# Tuning a minibinder against a bacterial ferredoxin

The target is a bacterial ferredoxin: MRVNVDFDRCASSGTCVRLAPDIFEIRDDGYLYLLNGEPDDSRRDDLQEAVDSCPTEAISLSES

The starting design is an 83-residue helical minibinder: LRAHLHRIVRIWDRAVADARLVDEADVLMQRDMDEFERAIDAAARAGGVYSAAEIRRYRRQLRLIRKNWRKMKRKLRRRLAAS

Here is the predicted structure of the unmutated complex.
Amino acid sequence: MRVNVDFDRCASSGTCVRLAPDIFEIRDDGYLYLLNGEPDDSRRDDLQEAVDSCPTEAISLSES
Amino acid sequence: LRAHLHRIVRIWDRAVADARLVDEADVLMQRDMDEFERAIDAAARAGGVYSAAEIRRYRRQLRLIRKNWRKMKRKLRRRLAAS
């Protein structure tokens, strides 16, 4: 699957990093970085929770 | 303006991590969202520091946060009732 981030919406919430630290990182510049844009399907539940918990609807999942 | 946004999303994340905090978080969220709105409006009036596009982006982010916090509060309260 593919992880999509709308960086204009993104508020750099720590929620996605807490739920999927292998996929998302907030670095010292305050911006969100996508460490793995095509994670294994075993990560789907944690990533869906990150999508559902985003305050600005900045994260979506699509099939690759 | 980023500092205001940062405080809001930190409160958000703490409530999502621990639904027992939802009512305390709601008080802080309402206060800080109102402060952010006032800060955005003041920045728009002042001009020069922020472009019109940046102001529109912050206003959009705030609108989404207000909308989604209403939904998230209901989700967190249901989670507590089920526990």

The site on the target spans two loops, D8 to G14 and C54 to E57, along with the helical residues T15, R18, E49, D52 and S53. The binder meets it with helices 1 and 3.

All structures and outcomes here are computed rather than measured, reflecting how a structure predictor judges each variant's interface. Each design is made from and compared with the current lead, the best design so far.

## 1. Q61A

Binder Q61, in helix 3, hydrogen-bonds to the backbone of target D8, R9 and C10 and rests against T56. What happens when it shrinks to alanine?

Result: The design ranks about the same and is not kept. A61 only grazes target T56, while binder D13 gains hydrogen bonds to target S13 and G14, which may compensate.

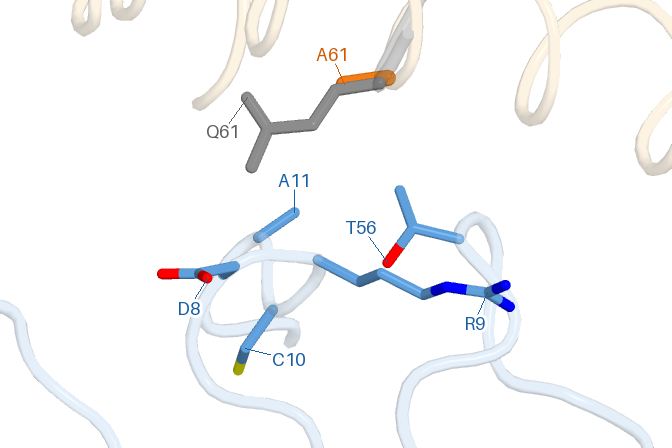
Q61A is shown with the old side chain in gray, the new one in orange, and target D8, R9, C10, A11 and T56 in blue. Here and below, any dashes link polar atoms that lie close in one sampled model; the description keeps to bonds found in a majority of the models.

## 2. W12N and L64R

Binder W12, in helix 1, lies against target S53 and P55 and hydrogen-bonds to the S53 backbone. Binder L64, in helix 3, touches target R9 and T56. How do polar replacements at both positions fare?

Result: The pair ranks lower, and no reliable bound arrangement emerges. Lost nonpolar packing is a plausible cause, but neither substitution can be singled out.

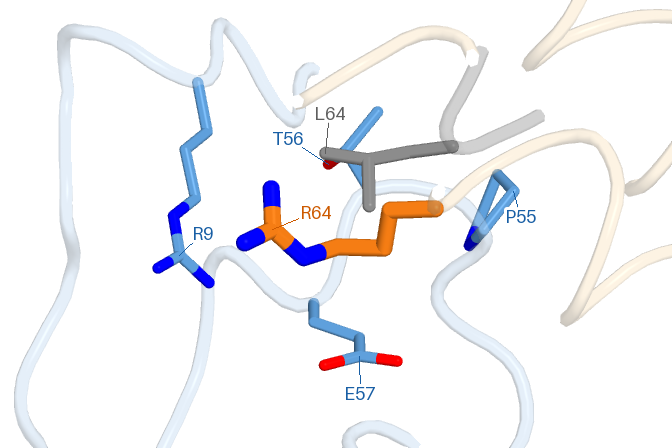
L64R appears beside target R9, P55, T56 and E57.

## 3. L5Y

In helix 1, binder L5 sits against target A11. What does a tyrosine do here?

Result: L5Y is predicted to diminish binding. The binder's placement becomes uncertain, perhaps because the ring is too bulky beside this loop.

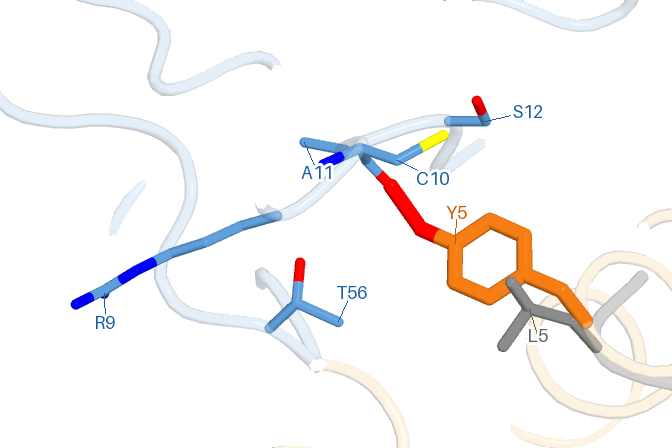
L5Y is drawn with target R9 to S12 and T56.

## 4. Q61Y

Binder Q61 reaches the target backbone from D8 to C10. Does tyrosine suit that spot?

Result: This design ranks lower, with no dependable model of the complex. Since alanine is tolerated, crowding seems a likelier cause than lost hydrogen bonds.

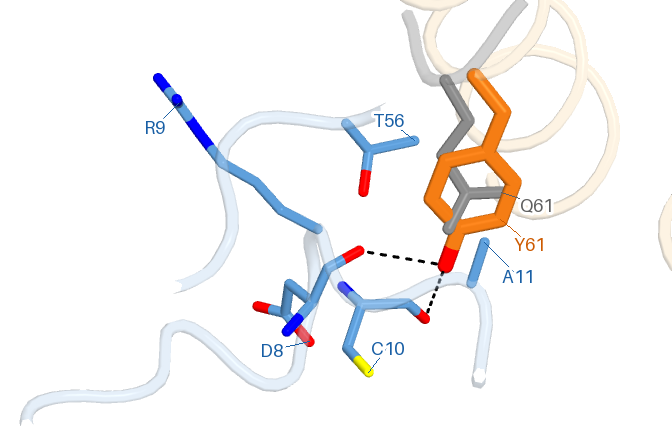
Q61Y is shown with target D8 to A11 and T56.

## 5. L64N

Binder L64 leans on target R9 and T56. What follows from a swap to asparagine, similar in size but polar?

Result: Predicted binding diminishes, and the docking is unclear. An amide probably matches the carbon-rich parts of those target side chains less well than leucine does.

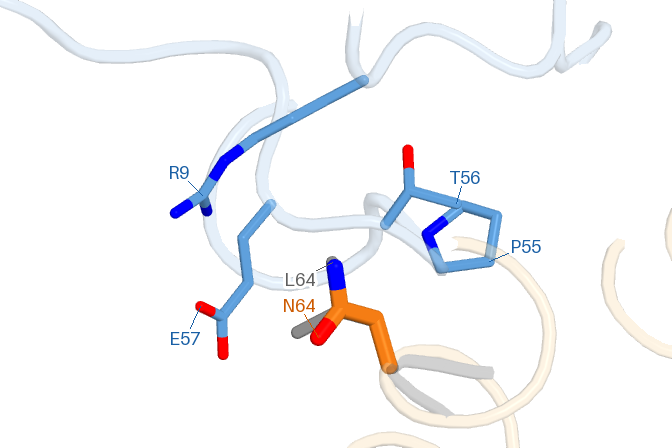
L64N sits near target R9, P55, T56 and E57.

## 6. R57K and Q61A

In helix 3, binder R57 touches target D8, and binder Q61 bonds to the same loop's backbone. What if they become lysine and alanine?

Result: The ranking is essentially unchanged, so the current lead stays. K57 still meets target D8, while A61 hardly reaches T56. Binder D13 gains hydrogen bonds to target S13 and G14 but loses its salt bridge to R18, so gains and losses may cancel.

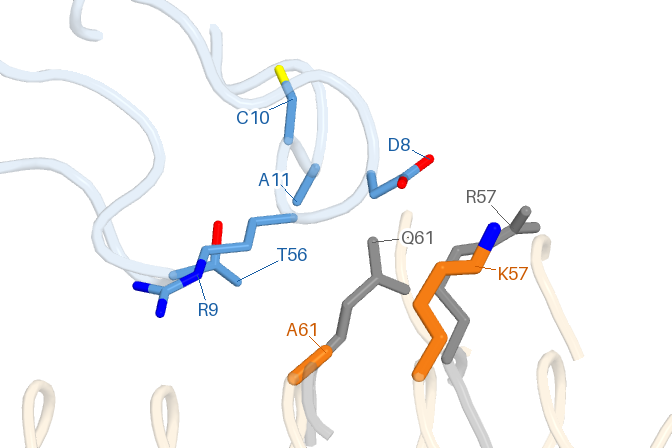
R57K and Q61A appear with target D8 to A11 and T56.

## 7. I65P

Binder I65, in helix 3, nestles against target P55 and T56. How does proline compare?

Result: I65P ranks lower, and the binder cannot be placed with confidence. Proline lacks the backbone NH that a helix uses for hydrogen bonding, so it probably distorts helix 3.

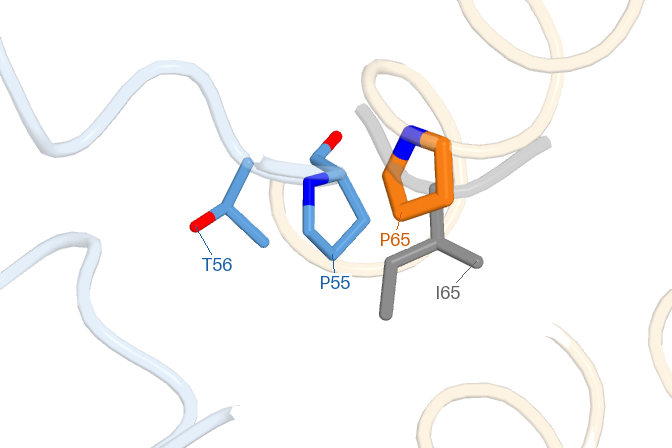
I65P is shown beside target P55 and T56.

## 8. R60M and K75R

In helix 3, binder R60 presses against target R9, another positive residue, while binder K75 forms a salt bridge with target E49. What do methionine and arginine change?

Result: Together they are predicted to boost binding, and this design becomes the current lead. M60 keeps the contact with target R9 without the like charge. R75 lies against target D52 and hydrogen-bonds to its backbone and to S53, and binder W12 now also touches target C54. Relieved repulsion and arginine's broader hydrogen bonding may both help, but their shares cannot be separated.

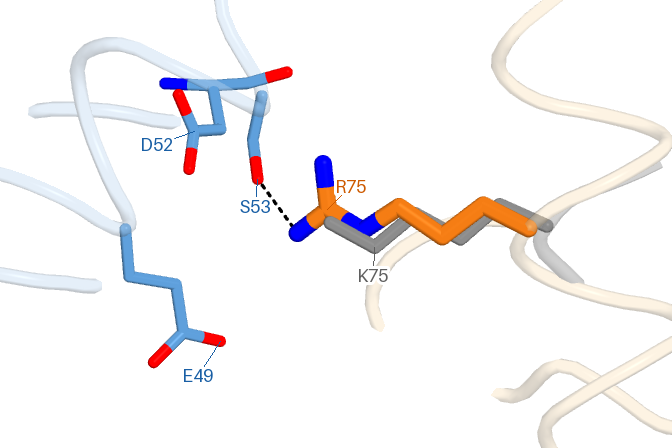
K75R is drawn with target E49, D52 and S53.

## 9. Q30T

Binder Q30, in helix 2, makes no lasting contact with the target. Does threonine make a difference?

Result: Predicted binding holds level, and the substitution is not carried forward. T30 also stays clear of the target, which probably explains this.

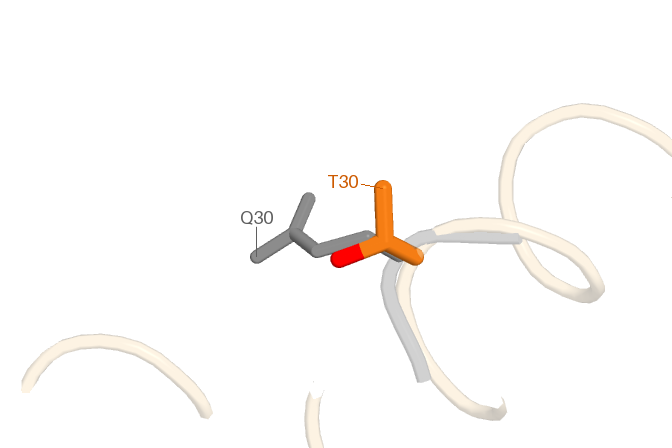
Q30T is shown with no target residue close enough to draw.

## 10. W12M

Binder W12 now covers target S53, C54 and P55 and bonds to the S53 backbone. Can flexible, nonpolar methionine stand in?

Result: The design ranks far lower and has no well-defined position on the target. The broad ring and its NH donor may both be missed.

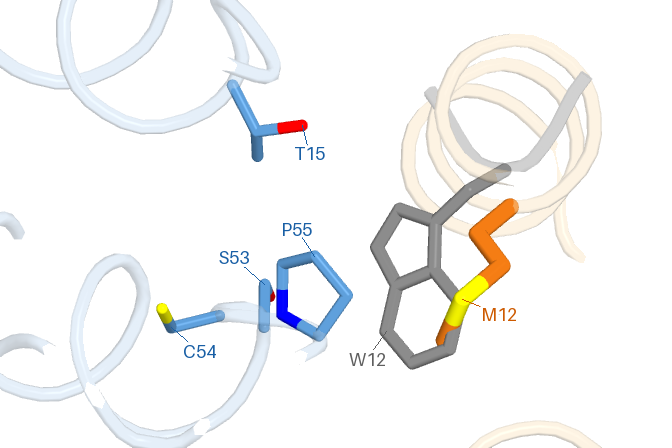
W12M appears with target T15, S53, C54 and P55.

## 11. H4Q

Binder H4, in helix 1, has no consistent partner on the target. What does glutamine do in its place?

Result: H4Q ranks higher and joins the current lead. Q4 has no consistent partner either, so the contacts do not explain the gain.

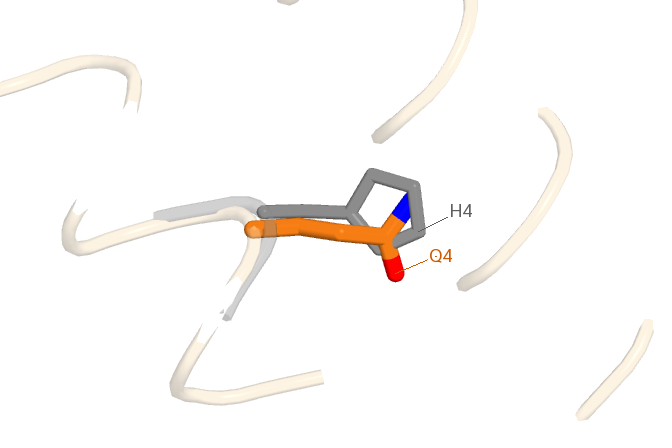
H4Q is drawn without target residues, as none lies close enough.

## 12. I8V

Binder I8, also in helix 1, does not steadily touch the target. What comes of trimming it to valine?

Result: The substitution is predicted to boost binding and is carried forward. V8 likewise lacks a steady contact, so any benefit is presumably indirect.

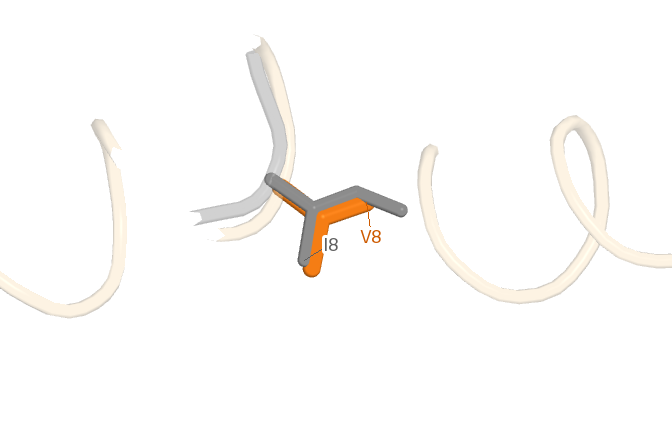
I8V appears with no target residue in drawing range.

## 13. L5F

Binder L5 still rests on target A11. How does phenylalanine, a ring without tyrosine's hydroxyl, fare?

Result: Predicted binding diminishes sharply. F5 still touches target A11, but binder D13 and A17 lose their contacts with target R18, and binder R75 loses a salt bridge to target E49 present in the current lead. As with tyrosine, bulk may unsettle the binder's seating.

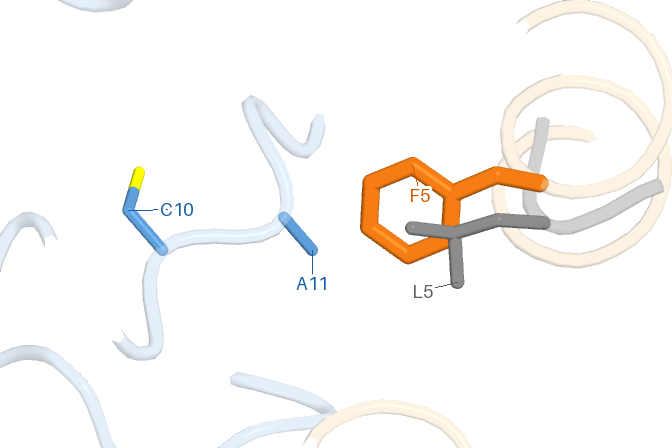
L5F is shown next to target C10 and A11.

## 14. W12Y and A17V

Binder W12 spans target S53 to P55, and binder A17, further along helix 1, touches target R18. What happens with tyrosine and valine?

Result: This pair ranks far lower. Y12 keeps the hydrogen bond and the packing against target S53 and P55 but misses C54, while V17 still meets target R18. The smaller ring may fit less well, though valine could share responsibility.

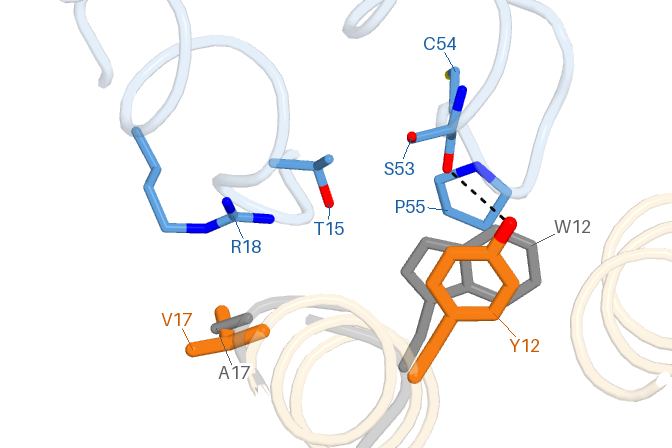
W12Y and A17V appear with target T15, R18 and S53 to P55.

## 15. W12L

Binder W12 offers target S53 to P55 both a flat surface and a hydrogen bond. Is leucine a match for it?

Result: W12L is predicted to diminish binding greatly. L12 touches only target P55, suggesting that a small nonpolar side chain cannot cover this patch.

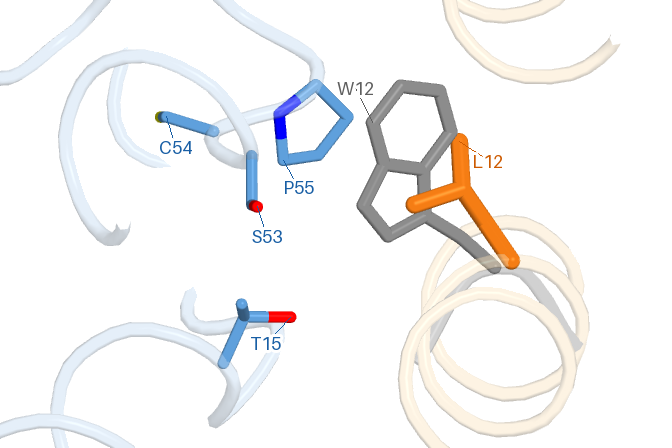
W12L is drawn with target T15, S53, C54 and P55.

## 16. N68R

Binder N68, in helix 3, hydrogen-bonds to target E57 and the backbone of P55. What does a positive arginine do beside that glutamate?

Result: It ranks lower. R68 forms a salt bridge with target E57 and bonds to the backbone of V51, D52 and C54, but binder R75 loses its hydrogen bond to target S53. The two arginines may compete for one stretch of the target.

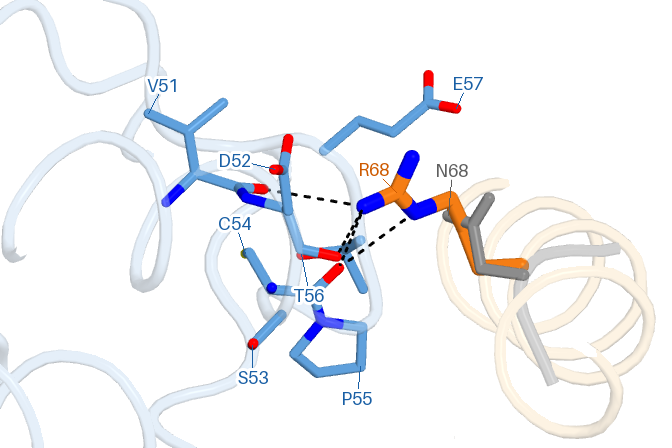
N68R is shown with target V51 through E57.

## 17. W12R

Binder W12 donates a hydrogen bond to the target S53 backbone while covering S53 to P55. Can arginine, another donor with a flat end, do the same job?

Result: The design ranks far lower. R12 keeps the bond but packs only against target P55, and binder D13 and A17 lose hold of target R18. The hydrogen bond alone seems insufficient without tryptophan's broad ring.

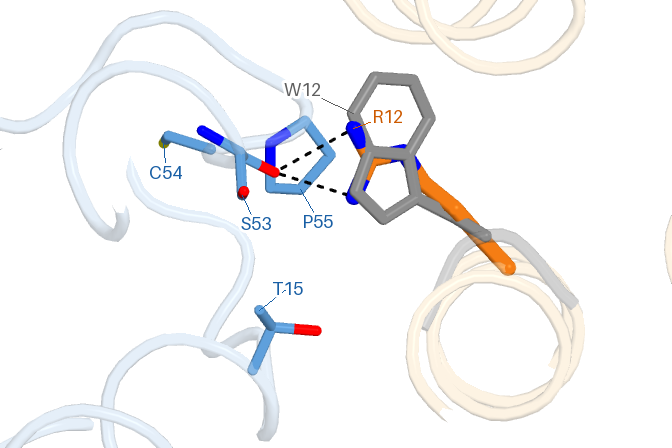
W12R appears beside target T15, S53, C54 and P55.

## 18. R75E

Binder R75 pairs with target E49 and hydrogen-bonds to S53 and the D52 backbone. What does reversing its charge do?

Result: R75E is predicted to diminish binding. E75 makes no stable contact, and binder R79 also loses its salt bridge to target E49. Repulsion from the target's acidic E49 and D52 is the likely reason.

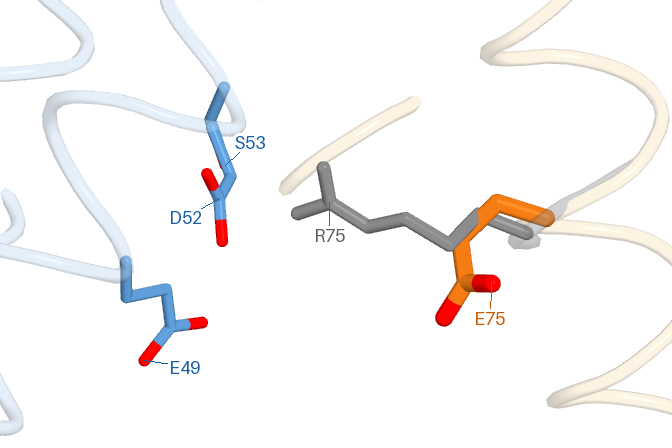
R75E is drawn near target E49, D52 and S53.

## 19. Q61N

Binder Q61 bonds to the backbone of target D8, R9 and C10. How does the same amide fare on a shorter side chain?

Result: Q61N ranks far lower. N61 still touches target T56 but bonds only to the R9 backbone, and binder L64 loses contact with target R9. Given alanine's tolerance in the starting design, a poorly placed polar group may cost more than having none.

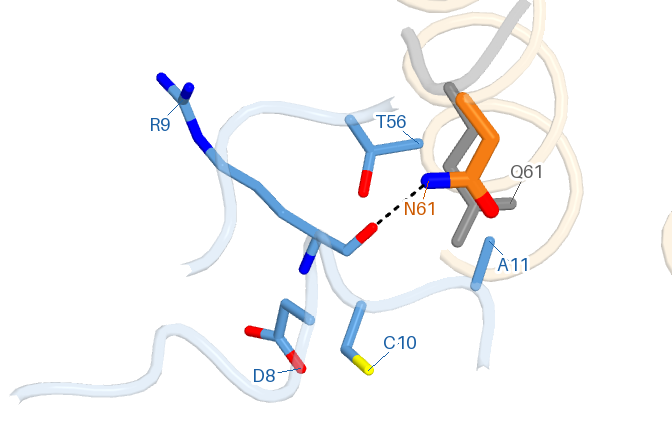
Q61N is shown with target D8 to A11 and T56.

## What this target wants

The best overall is design 12, which carries H4Q, I8V, R60M and K75R. It ranks far higher than the start, and its interface is confidently predicted.

Its sequence: LRAQLHRVVRIWDRAVADARLVDEADVLMQRDMDEFERAIDAAARAGGVYSAAEIRRYRMQLRLIRKNWRKMKRRLRRRLAAS

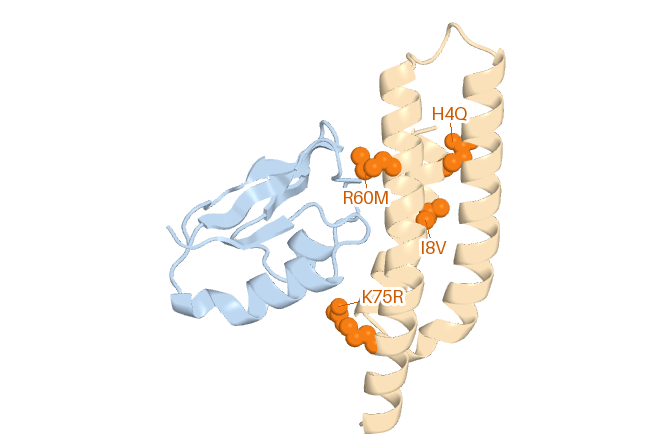
The final complex shows the target in pale blue and the binder in pale orange, with side chains that differ from the start as orange spheres.

In helix 1, the predictions favor tryptophan at binder position 12, covering target S53, C54 and P55; every design that replaces it ranks lower. They prefer leucine to an aromatic ring at position 5, against target A11. Binder Q4 and V8 are favored for reasons the contacts leave open, while binder D13, which pairs with target R18, is untested.

In helix 3, they favor nonpolar L64 and I65 around target T56, and asparagine over arginine at position 68. Position 61 suits glutamine and tolerates alanine, but not tyrosine or asparagine. Neutral M60 beside target R9 and positive R75 beside target E49 and D52 are favored as a pair. The predictions argue against proline at binder position 65, asparagine at 64, and a negative charge at 75 facing the target's acidic patch.